Mutating a minibinder against filamentous hemagglutinin

The target is filamentous hemagglutinin from Cyanobacteriota: MQYNFLSLGRISALLALTLTPVFTESAFAQCVNSHVGVQVNISERPAKQGSNIEMGSTGPCTGNVNSSSATQVNIGGRGQAEQQQNVNQQMRGGRGNPTGVNGPTINNSVVVPINVRTPKNFNR

The starting binder is: SYLDIDIIDKNGRTYTFEGDVDSDKELERILLKAIKVLFKIQQLPEQAKKAVKLMLKGLRKAYKIIGENYDKVFDRLEKKMEEMYNELN

In silico complex, binder last:
Amino acid sequence: MQYNFLSLGRISALLALTLTPVFTESAFAQCVNSHVGVQVNISERPAKQGSNIEMGSTGPCTGNVNSSSATQVNIGGRGQAEQQQNVNQQMRGGRGNPTGVNGPTINNSVVVPINVRTPKNFNR
Amino acid sequence: SYLDIDIIDKNGRTYTFEGDVDSDKELERILLKAIKVLFKIQQLPEQAKKAVKLMLKGLRKAYKIIGENYDKVFDRLEKKMEEMYNELN
């Protein structure tokens, strides 16, 4: 008859209690640097659509968030429009963790260039 | 109209969704694919939701300017987006 489960159960309970605080501290230390760009062109010709996104951080990560968004809309015109987003997004950390262990920095960016082509007779 | 959407992630990879839009079904089909990619490439669901809302807002304005009404499609897609967001949270 095997009753080792009672001993394992007590050890598992103690381990669960000691691990829970580590969970919350890891999530708390995370930093997020994000950008969402939308470029909309409404014309007979597709636009030249580009982006240059630079993201960085300095100092210790202590749960900082830096988030931005940009939307460009072009309507009409006979020539080819050019839509360019140049973003430099820098985040400065705090002093929340003197032990010298920095949390991770998550850099997220997405750009959504959209062309809606009008019929050739749109300007009639 | 002809719709062309490129989604460019943080690594520079491009995802393209395009086609002629001559019905509610075609617009919804194109946009749902784009929405799914936005949730796939964003590791933070709140940022995917923000990107979808900005995209749909811009497109809603674009179609109003050219005199085409797809409000029902945009309303359905916002509901589908909210469902995707809630499943991840």

Every structure here is predicted, and every verdict on binding is computed from those structures rather than measured.

Problem 1. The template, meaning the best design so far, is at first the starting binder. Its strand residue D4 makes a backbone hydrogen bond with target N115, and its helix residue I66 rests against target F122. What does D4W/I66D do to predicted affinity?

Solution. It lowers it, and the mutant has no reliable modelled position on the target. A charged aspartate is probably a poor partner for the ring of F122, though the bulky tryptophan may share the blame.

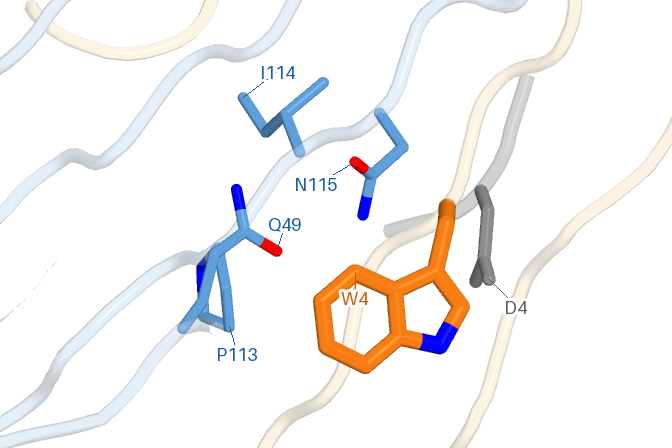
D4W overlaid on the template's pose near target P113, I114 and N115, with the old side chain gray, the new one orange and target residues blue. Here and below, any dashes link polar atoms that lie close in one sampled model; the discussion ignores those that don't recur across predictions.

Problem 2. In the binder's strand, I5 contacts target I114, while D6 lies against target P113 and forms a backbone hydrogen bond with it. Is I5L/D6Q worth making?

Solution. Probably not; binding is predicted to fall. No convincing complex emerges. Leucine lacks the beta branching that suits isoleucine to a strand, which may matter, but the two mutations are not tested apart.

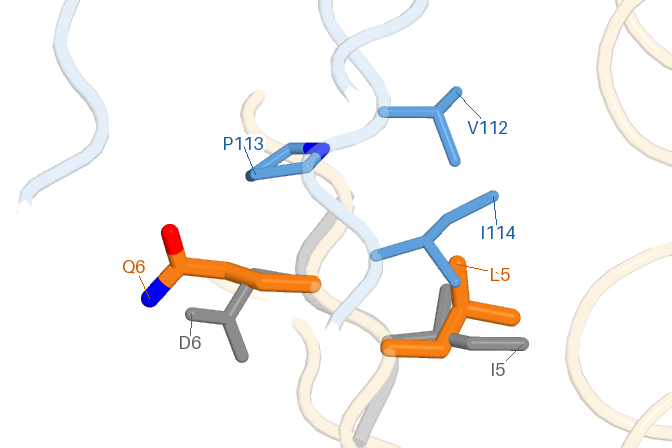
I5L/D6Q overlaid on the template's pose, with target V112, P113 and I114.

Problem 3. Binder I8 pairs its backbone with target V111 and touches P113, and L59, in the binder's helix, meets target I114. State whether I8E/L59Q is favourable or unfavourable for predicted binding.

Solution. Unfavourable. The mutant cannot be placed with confidence. Both mutations put polar groups against nonpolar target residues, where they would likely shed water without finding new partners.

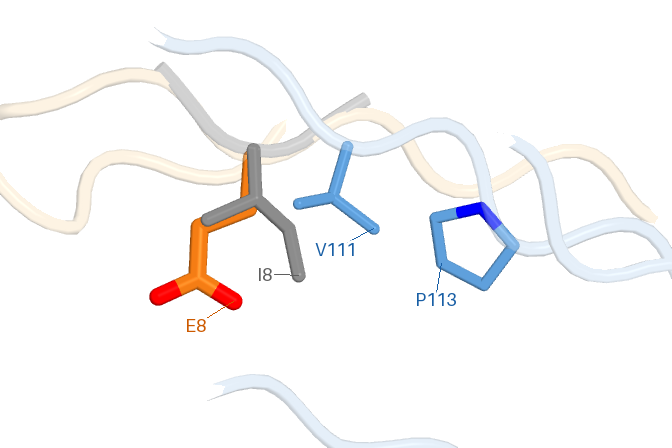
I8E overlaid on the template's pose, beside target V111 and P113.

Problem 4. In the binder's helix, G58 only grazes target V40, and L59 sits against target I114. Where does G58F/L59V stand relative to the template in predicted binding?

Solution. About level, so the template is kept. The binder adopts a different pose, with F58 against target V32 and V65, and V59 against target N108. The large ring may not fit the original arrangement, although the shorter valine could also encourage the move.

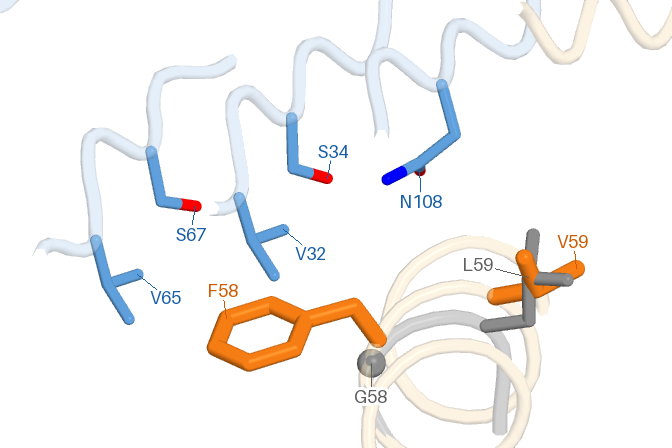
G58F/L59V with the old binder overlaid on the new pose, near target V32, V65 and N108.

Problem 5. Binder I5 contacts target I114, and binder L54, in the helix, brushes target V36, V38, S69 and T71. Should I5R/L54I be a priority to make?

Solution. No; binding is expected to fall, and the way the chains meet becomes uncertain. Placing arginine's charge beside a hydrophobic residue seems the likelier cause, though isoleucine also suits a helix less well than leucine.

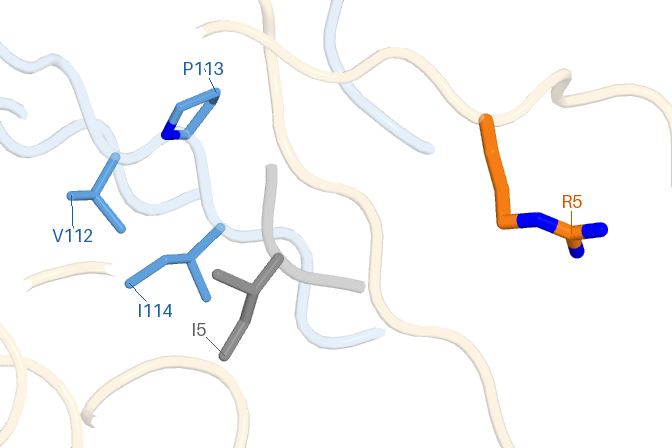
I5R overlaid on the template's pose, with target V112, P113 and I114.

Problem 6. Along the binder's strand, I7 leans on target V112 and D9 lightly touches target S109. Is there any binding penalty from I7H/D9P?

Solution. Yes, a penalty is predicted, with no dependable pose. Histidine is more polar than isoleucine, and proline restricts the backbone and lacks an amide hydrogen, so either could unsettle the pairing of the strands.

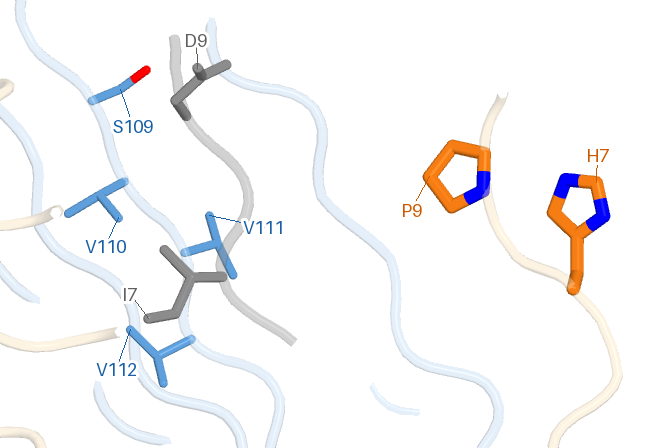
I7H/D9P overlaid on the template's pose, along target S109 through V112.

Problem 7. From the binder's helix, K50 hydrogen-bonds to target S67 and I66 contacts target F122. What does K50N/I66M do to affinity?

Solution. It lowers the predicted affinity and leaves the complex poorly defined. Asparagine may be too short to reach S67, and flexible methionine may not reproduce the compact fit of isoleucine.

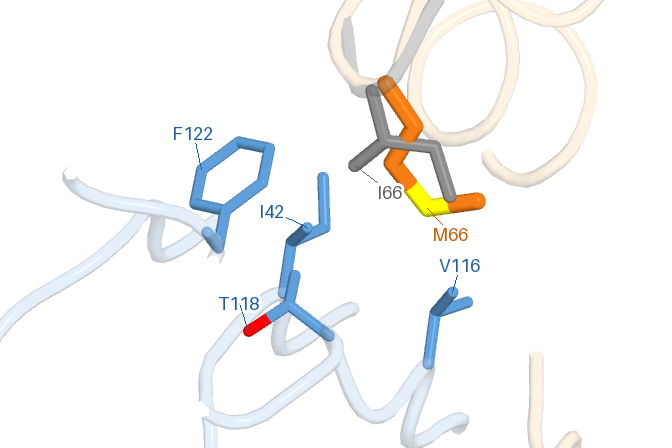
I66M overlaid on the template's pose, among target I42, V116, T118 and F122.

Problem 8. Binder I7 touches target V112, and L44, in a binder loop, touches target V32. Is I7W/L44Y worth trying?

Solution. Probably not, since weaker binding is predicted. There is no trustworthy pose to inspect, but two large aromatic groups could crowd sites that accommodate smaller aliphatic ones.

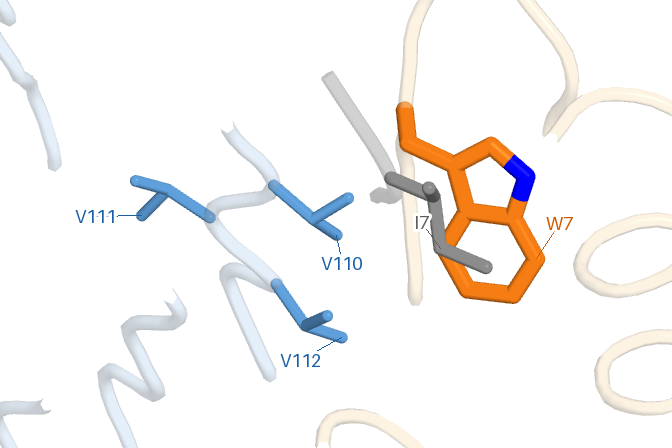
I7W beside target V110, V111 and V112.

Problem 9. L3, in the binder's strand, makes only glancing contact with target I114, N115 and V116, while binder I66 meets target F122. Is L3I/I66Y favourable or unfavourable for binding?

Solution. Unfavourable, by the prediction, which gives no secure placement. Tyrosine adds bulk and a hydroxyl, making it a more natural suspect than the modest change at position 3, but this pair cannot settle the matter.

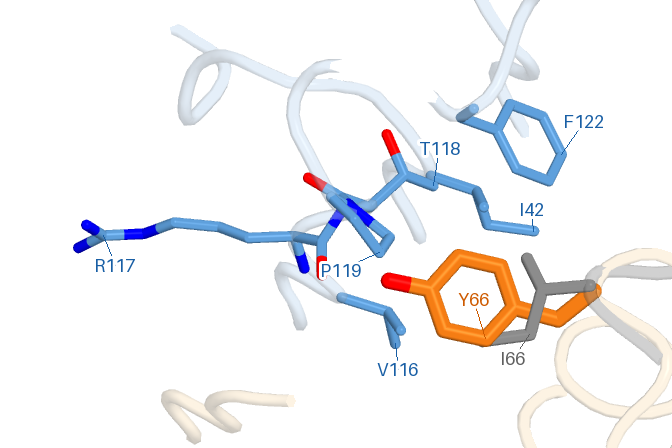
I66Y overlaid on the template's pose, near target I42, V116, T118 and F122.

Problem 10. Binder I8 bonds through its backbone to target V111 and rests on P113, and the small helix residue A62 lies against target I42. Where does I8M/A62M stand relative to the template?

Solution. Behind it in predicted binding, with its position unresolved. Methionine may be too long for the space alanine occupies, and at position 8 it gives up a branched shape that favors strands.

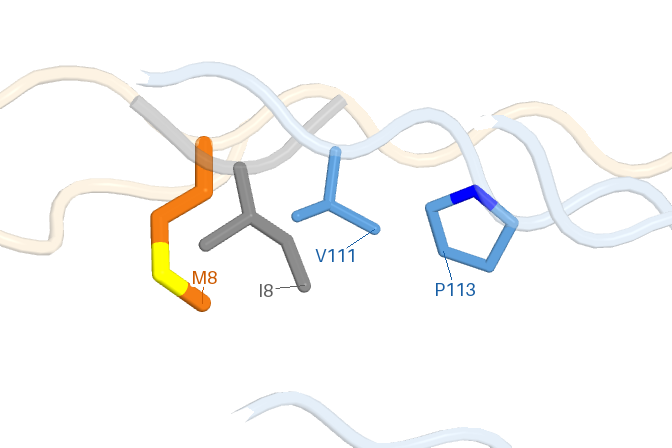
I8M overlaid on the template's pose, with target V111 and P113.

Problem 11. On the binder's helix, Y63 contacts target V116 and I66 contacts target F122. Does Y63F/I66E deserve priority?

Solution. No; computed binding falls, and no firm pose is found. Phenylalanine keeps the ring, so glutamate's charge beside F122 is the more plausible problem, though a role for the lost hydroxyl cannot be excluded.

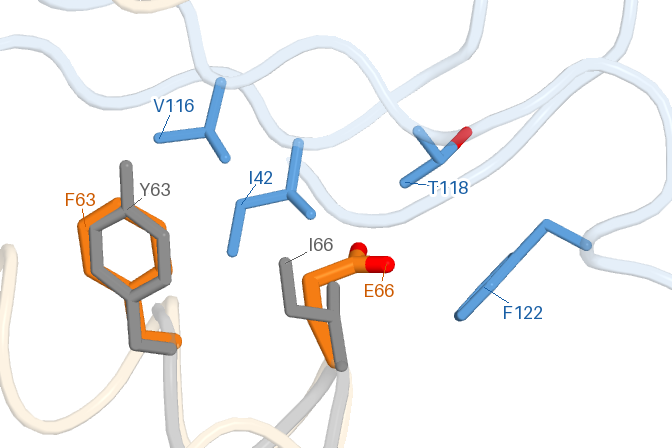
Y63F/I66E overlaid on the template's pose, with target I42, V116, T118 and F122.

Problem 12. Binder L44 sits against target V32, and binder L59 against target I114. Does L44R/L59E carry a binding penalty?

Solution. Yes, one is predicted, and the modelled arrangement is unreliable. Each mutation trades a leucine for a charge at a hydrophobic contact, where burial is probably costly.

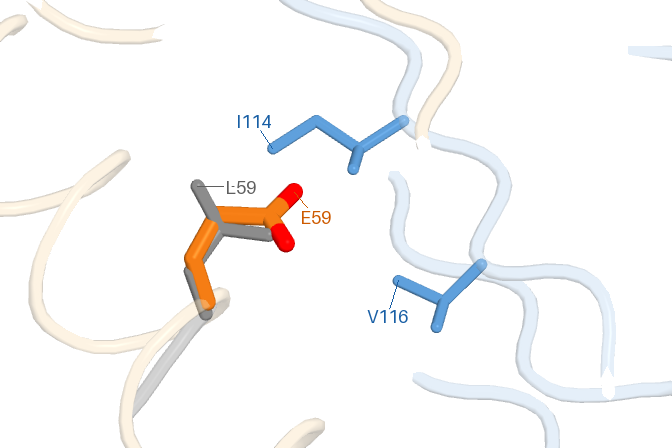
L59E overlaid on the template's pose, beside target I114 and V116.

Problem 13. Binder I8 pairs with the backbone of target V111 and touches P113, while M55, in the binder's helix, touches target V112. What does I8A/M55L do to affinity?

Solution. It is expected to lower it. No clear binding mode appears. Alanine can still form backbone hydrogen bonds but would cover less of P113, and branched leucine may fit differently from methionine.

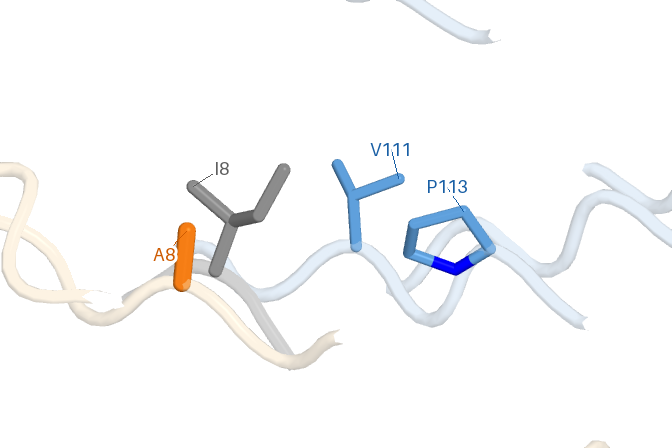
I8A overlaid on the template's pose, next to target V111 and P113.

Problem 14. Binder I5 rests on target I114, and binder D6 both touches target P113 and bonds to its backbone. Is I5Y/D6F worth making?

Solution. Probably not; the prediction is weaker binding and a doubtful pose. The rings may be too bulky here. Every mutant that replaces I5 has fallen behind, suggesting a preference for isoleucine, although each carries a second mutation.

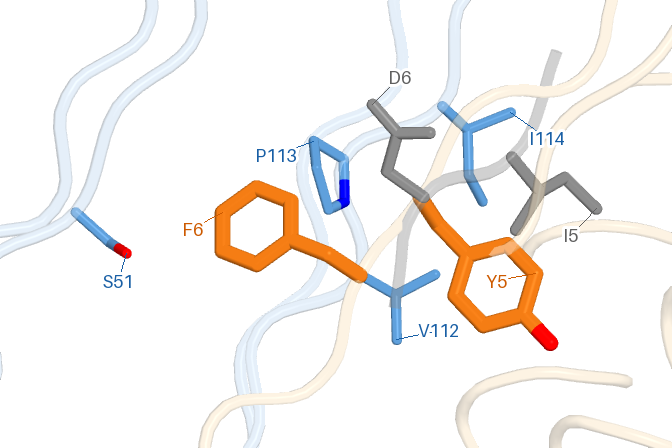
I5Y/D6F with target S51, V112, P113 and I114.

Problem 15. Binder I5 and M55 contact target I114 and V112, respectively. State whether I5L/M55K is favourable or unfavourable for predicted binding.

Solution. Unfavourable, and the chains find no convincing fit. Lysine resembles methionine in length but would bring a charge to a nonpolar surface. I5L has also appeared in another losing mutant, so either mutation could be responsible.

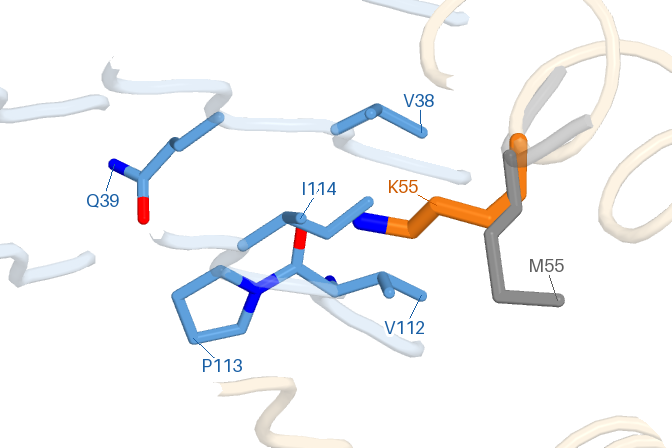
M55K overlaid on the template's pose, near target V38, V112 and I114.

Problem 16. Binder D6 lies against target P113 and shares a backbone hydrogen bond with it, while binder L54 skims target V36, V38, S69 and T71. Where does D6K/L54S stand relative to the template?

Solution. Far ahead in predicted binding, and it becomes the new template. K6 keeps both interactions with P113, and S54 only brushes V36 and V38. Elsewhere, binder Q42 gains a hydrogen bond to target N108, and binder I66 gains contact with target I42.

The contacts at the mutated sites do not explain so large a gain. Perhaps the smaller serine lets the helix settle better, or lysine suits a strand better than aspartate does. Neither mutation can be credited alone.

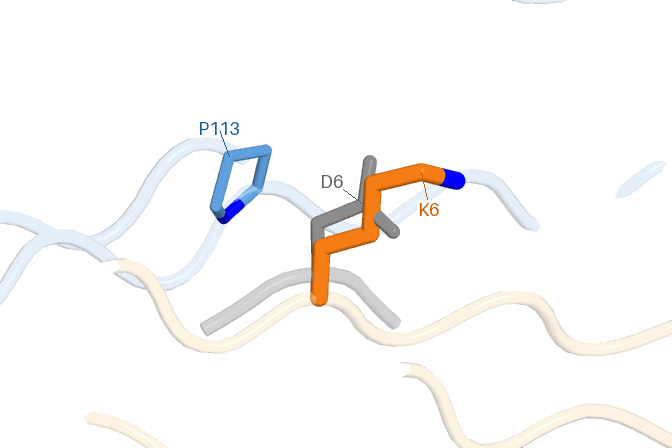
D6K beside target P113.

Problem 17. In the template, now carrying D6K/L54S, I8 pairs with the backbone of target V111 and rests on P113, while L44 contacts target I106. Should I8N/L44R be a priority?

Solution. No; predicted binding falls sharply, and the template stays. N8 keeps the backbone bond to V111 but loses the contact with P113. R44 leaves I106 and hydrogen-bonds to target Q30. The likely lesson is that these hydrogen bonds do not make up for the lost hydrophobic packing.

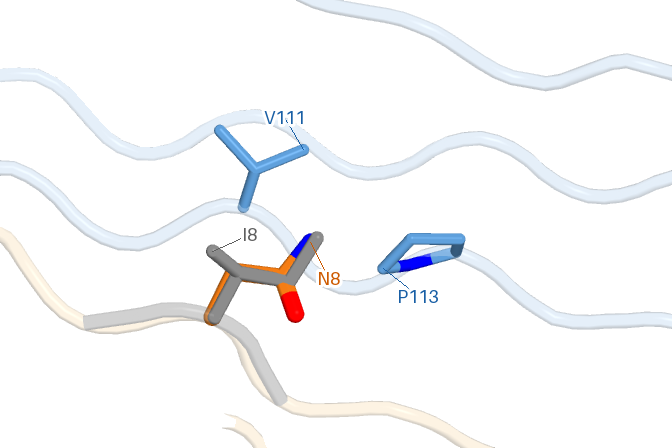
I8N with target V111 and P113.

Problem 18. Binder L3 lightly touches target I114, N115 and V116, and binder G58 scarcely reaches target V40 and T71. Is there any binding penalty from L3I/G58L?

Solution. None; a gain is predicted, and this mutant becomes the template. I3 fits against target I114 and V116, while L58 reaches target V38, V40, T71 and V73. Binder A51 loses its contact with target V36, and binder M55 its contact with target V112.

Leucine plausibly fills space that glycine left empty and steadies the helix, while isoleucine may improve the strand's packing. Their shares are unknown, but the result suggests that I66Y was the trouble in L3I/I66Y.

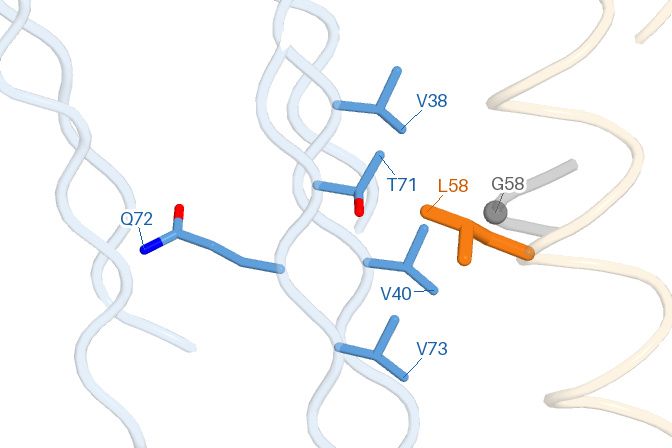
G58L among target V38, V40, T71 and V73.

The best design overall carries L3I/D6K/L54S/G58L and is predicted to bind far better than the start, with a confidently modelled interface: SYIDIKIIDKNGRTYTFEGDVDSDKELERILLKAIKVLFKIQQLPEQAKKAVKSMLKLLRKAYKIIGENYDKVFDRLEKKMEEMYNELN

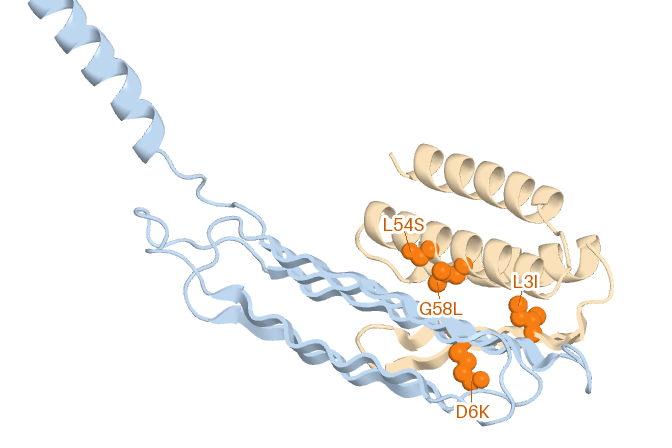
The whole final complex, with the target pale blue, the binder pale orange and the side chains that differ from the start as orange spheres.

The predictions favor a binder that pairs a strand with the target's strand and lays a helix over the neighboring hydrophobic surface. Binder Y2, D4, K6, I8 and K10 make backbone hydrogen bonds with target R117, N115, P113, V111 and S109, respectively. Side chains appear to matter too: isoleucines at binder positions 3, 5, 7 and 8 together cover target V112, P113, I114 and V116.

On the helix, the favored design places L58 in the patch around target V38, V40 and V73, with M55 and L59 against target I114. Small A62, aromatic Y63 and aliphatic I65 and I66 between them cover target I42, I75, V116 and F122. Binder L44 adds a nonpolar loop contact with target V32, and binder Q42 and Q47 hydrogen-bond to target N108 and S34. Lysine at binder position 6 and a small serine at 54 are favored as a pair.

The predictions disfavor mutants with charged or polar residues at binder positions 5, 7, 8, 44, 55, 59 and 66, large rings at 5, 7, 44 and 66, or proline in the pairing strand. Because all the mutations come in pairs, these single-position preferences remain inferences. They point toward preserving the strand pairing and the established hydrophobic contacts, and adjusting side-chain size and shape where the binder only just reaches the target.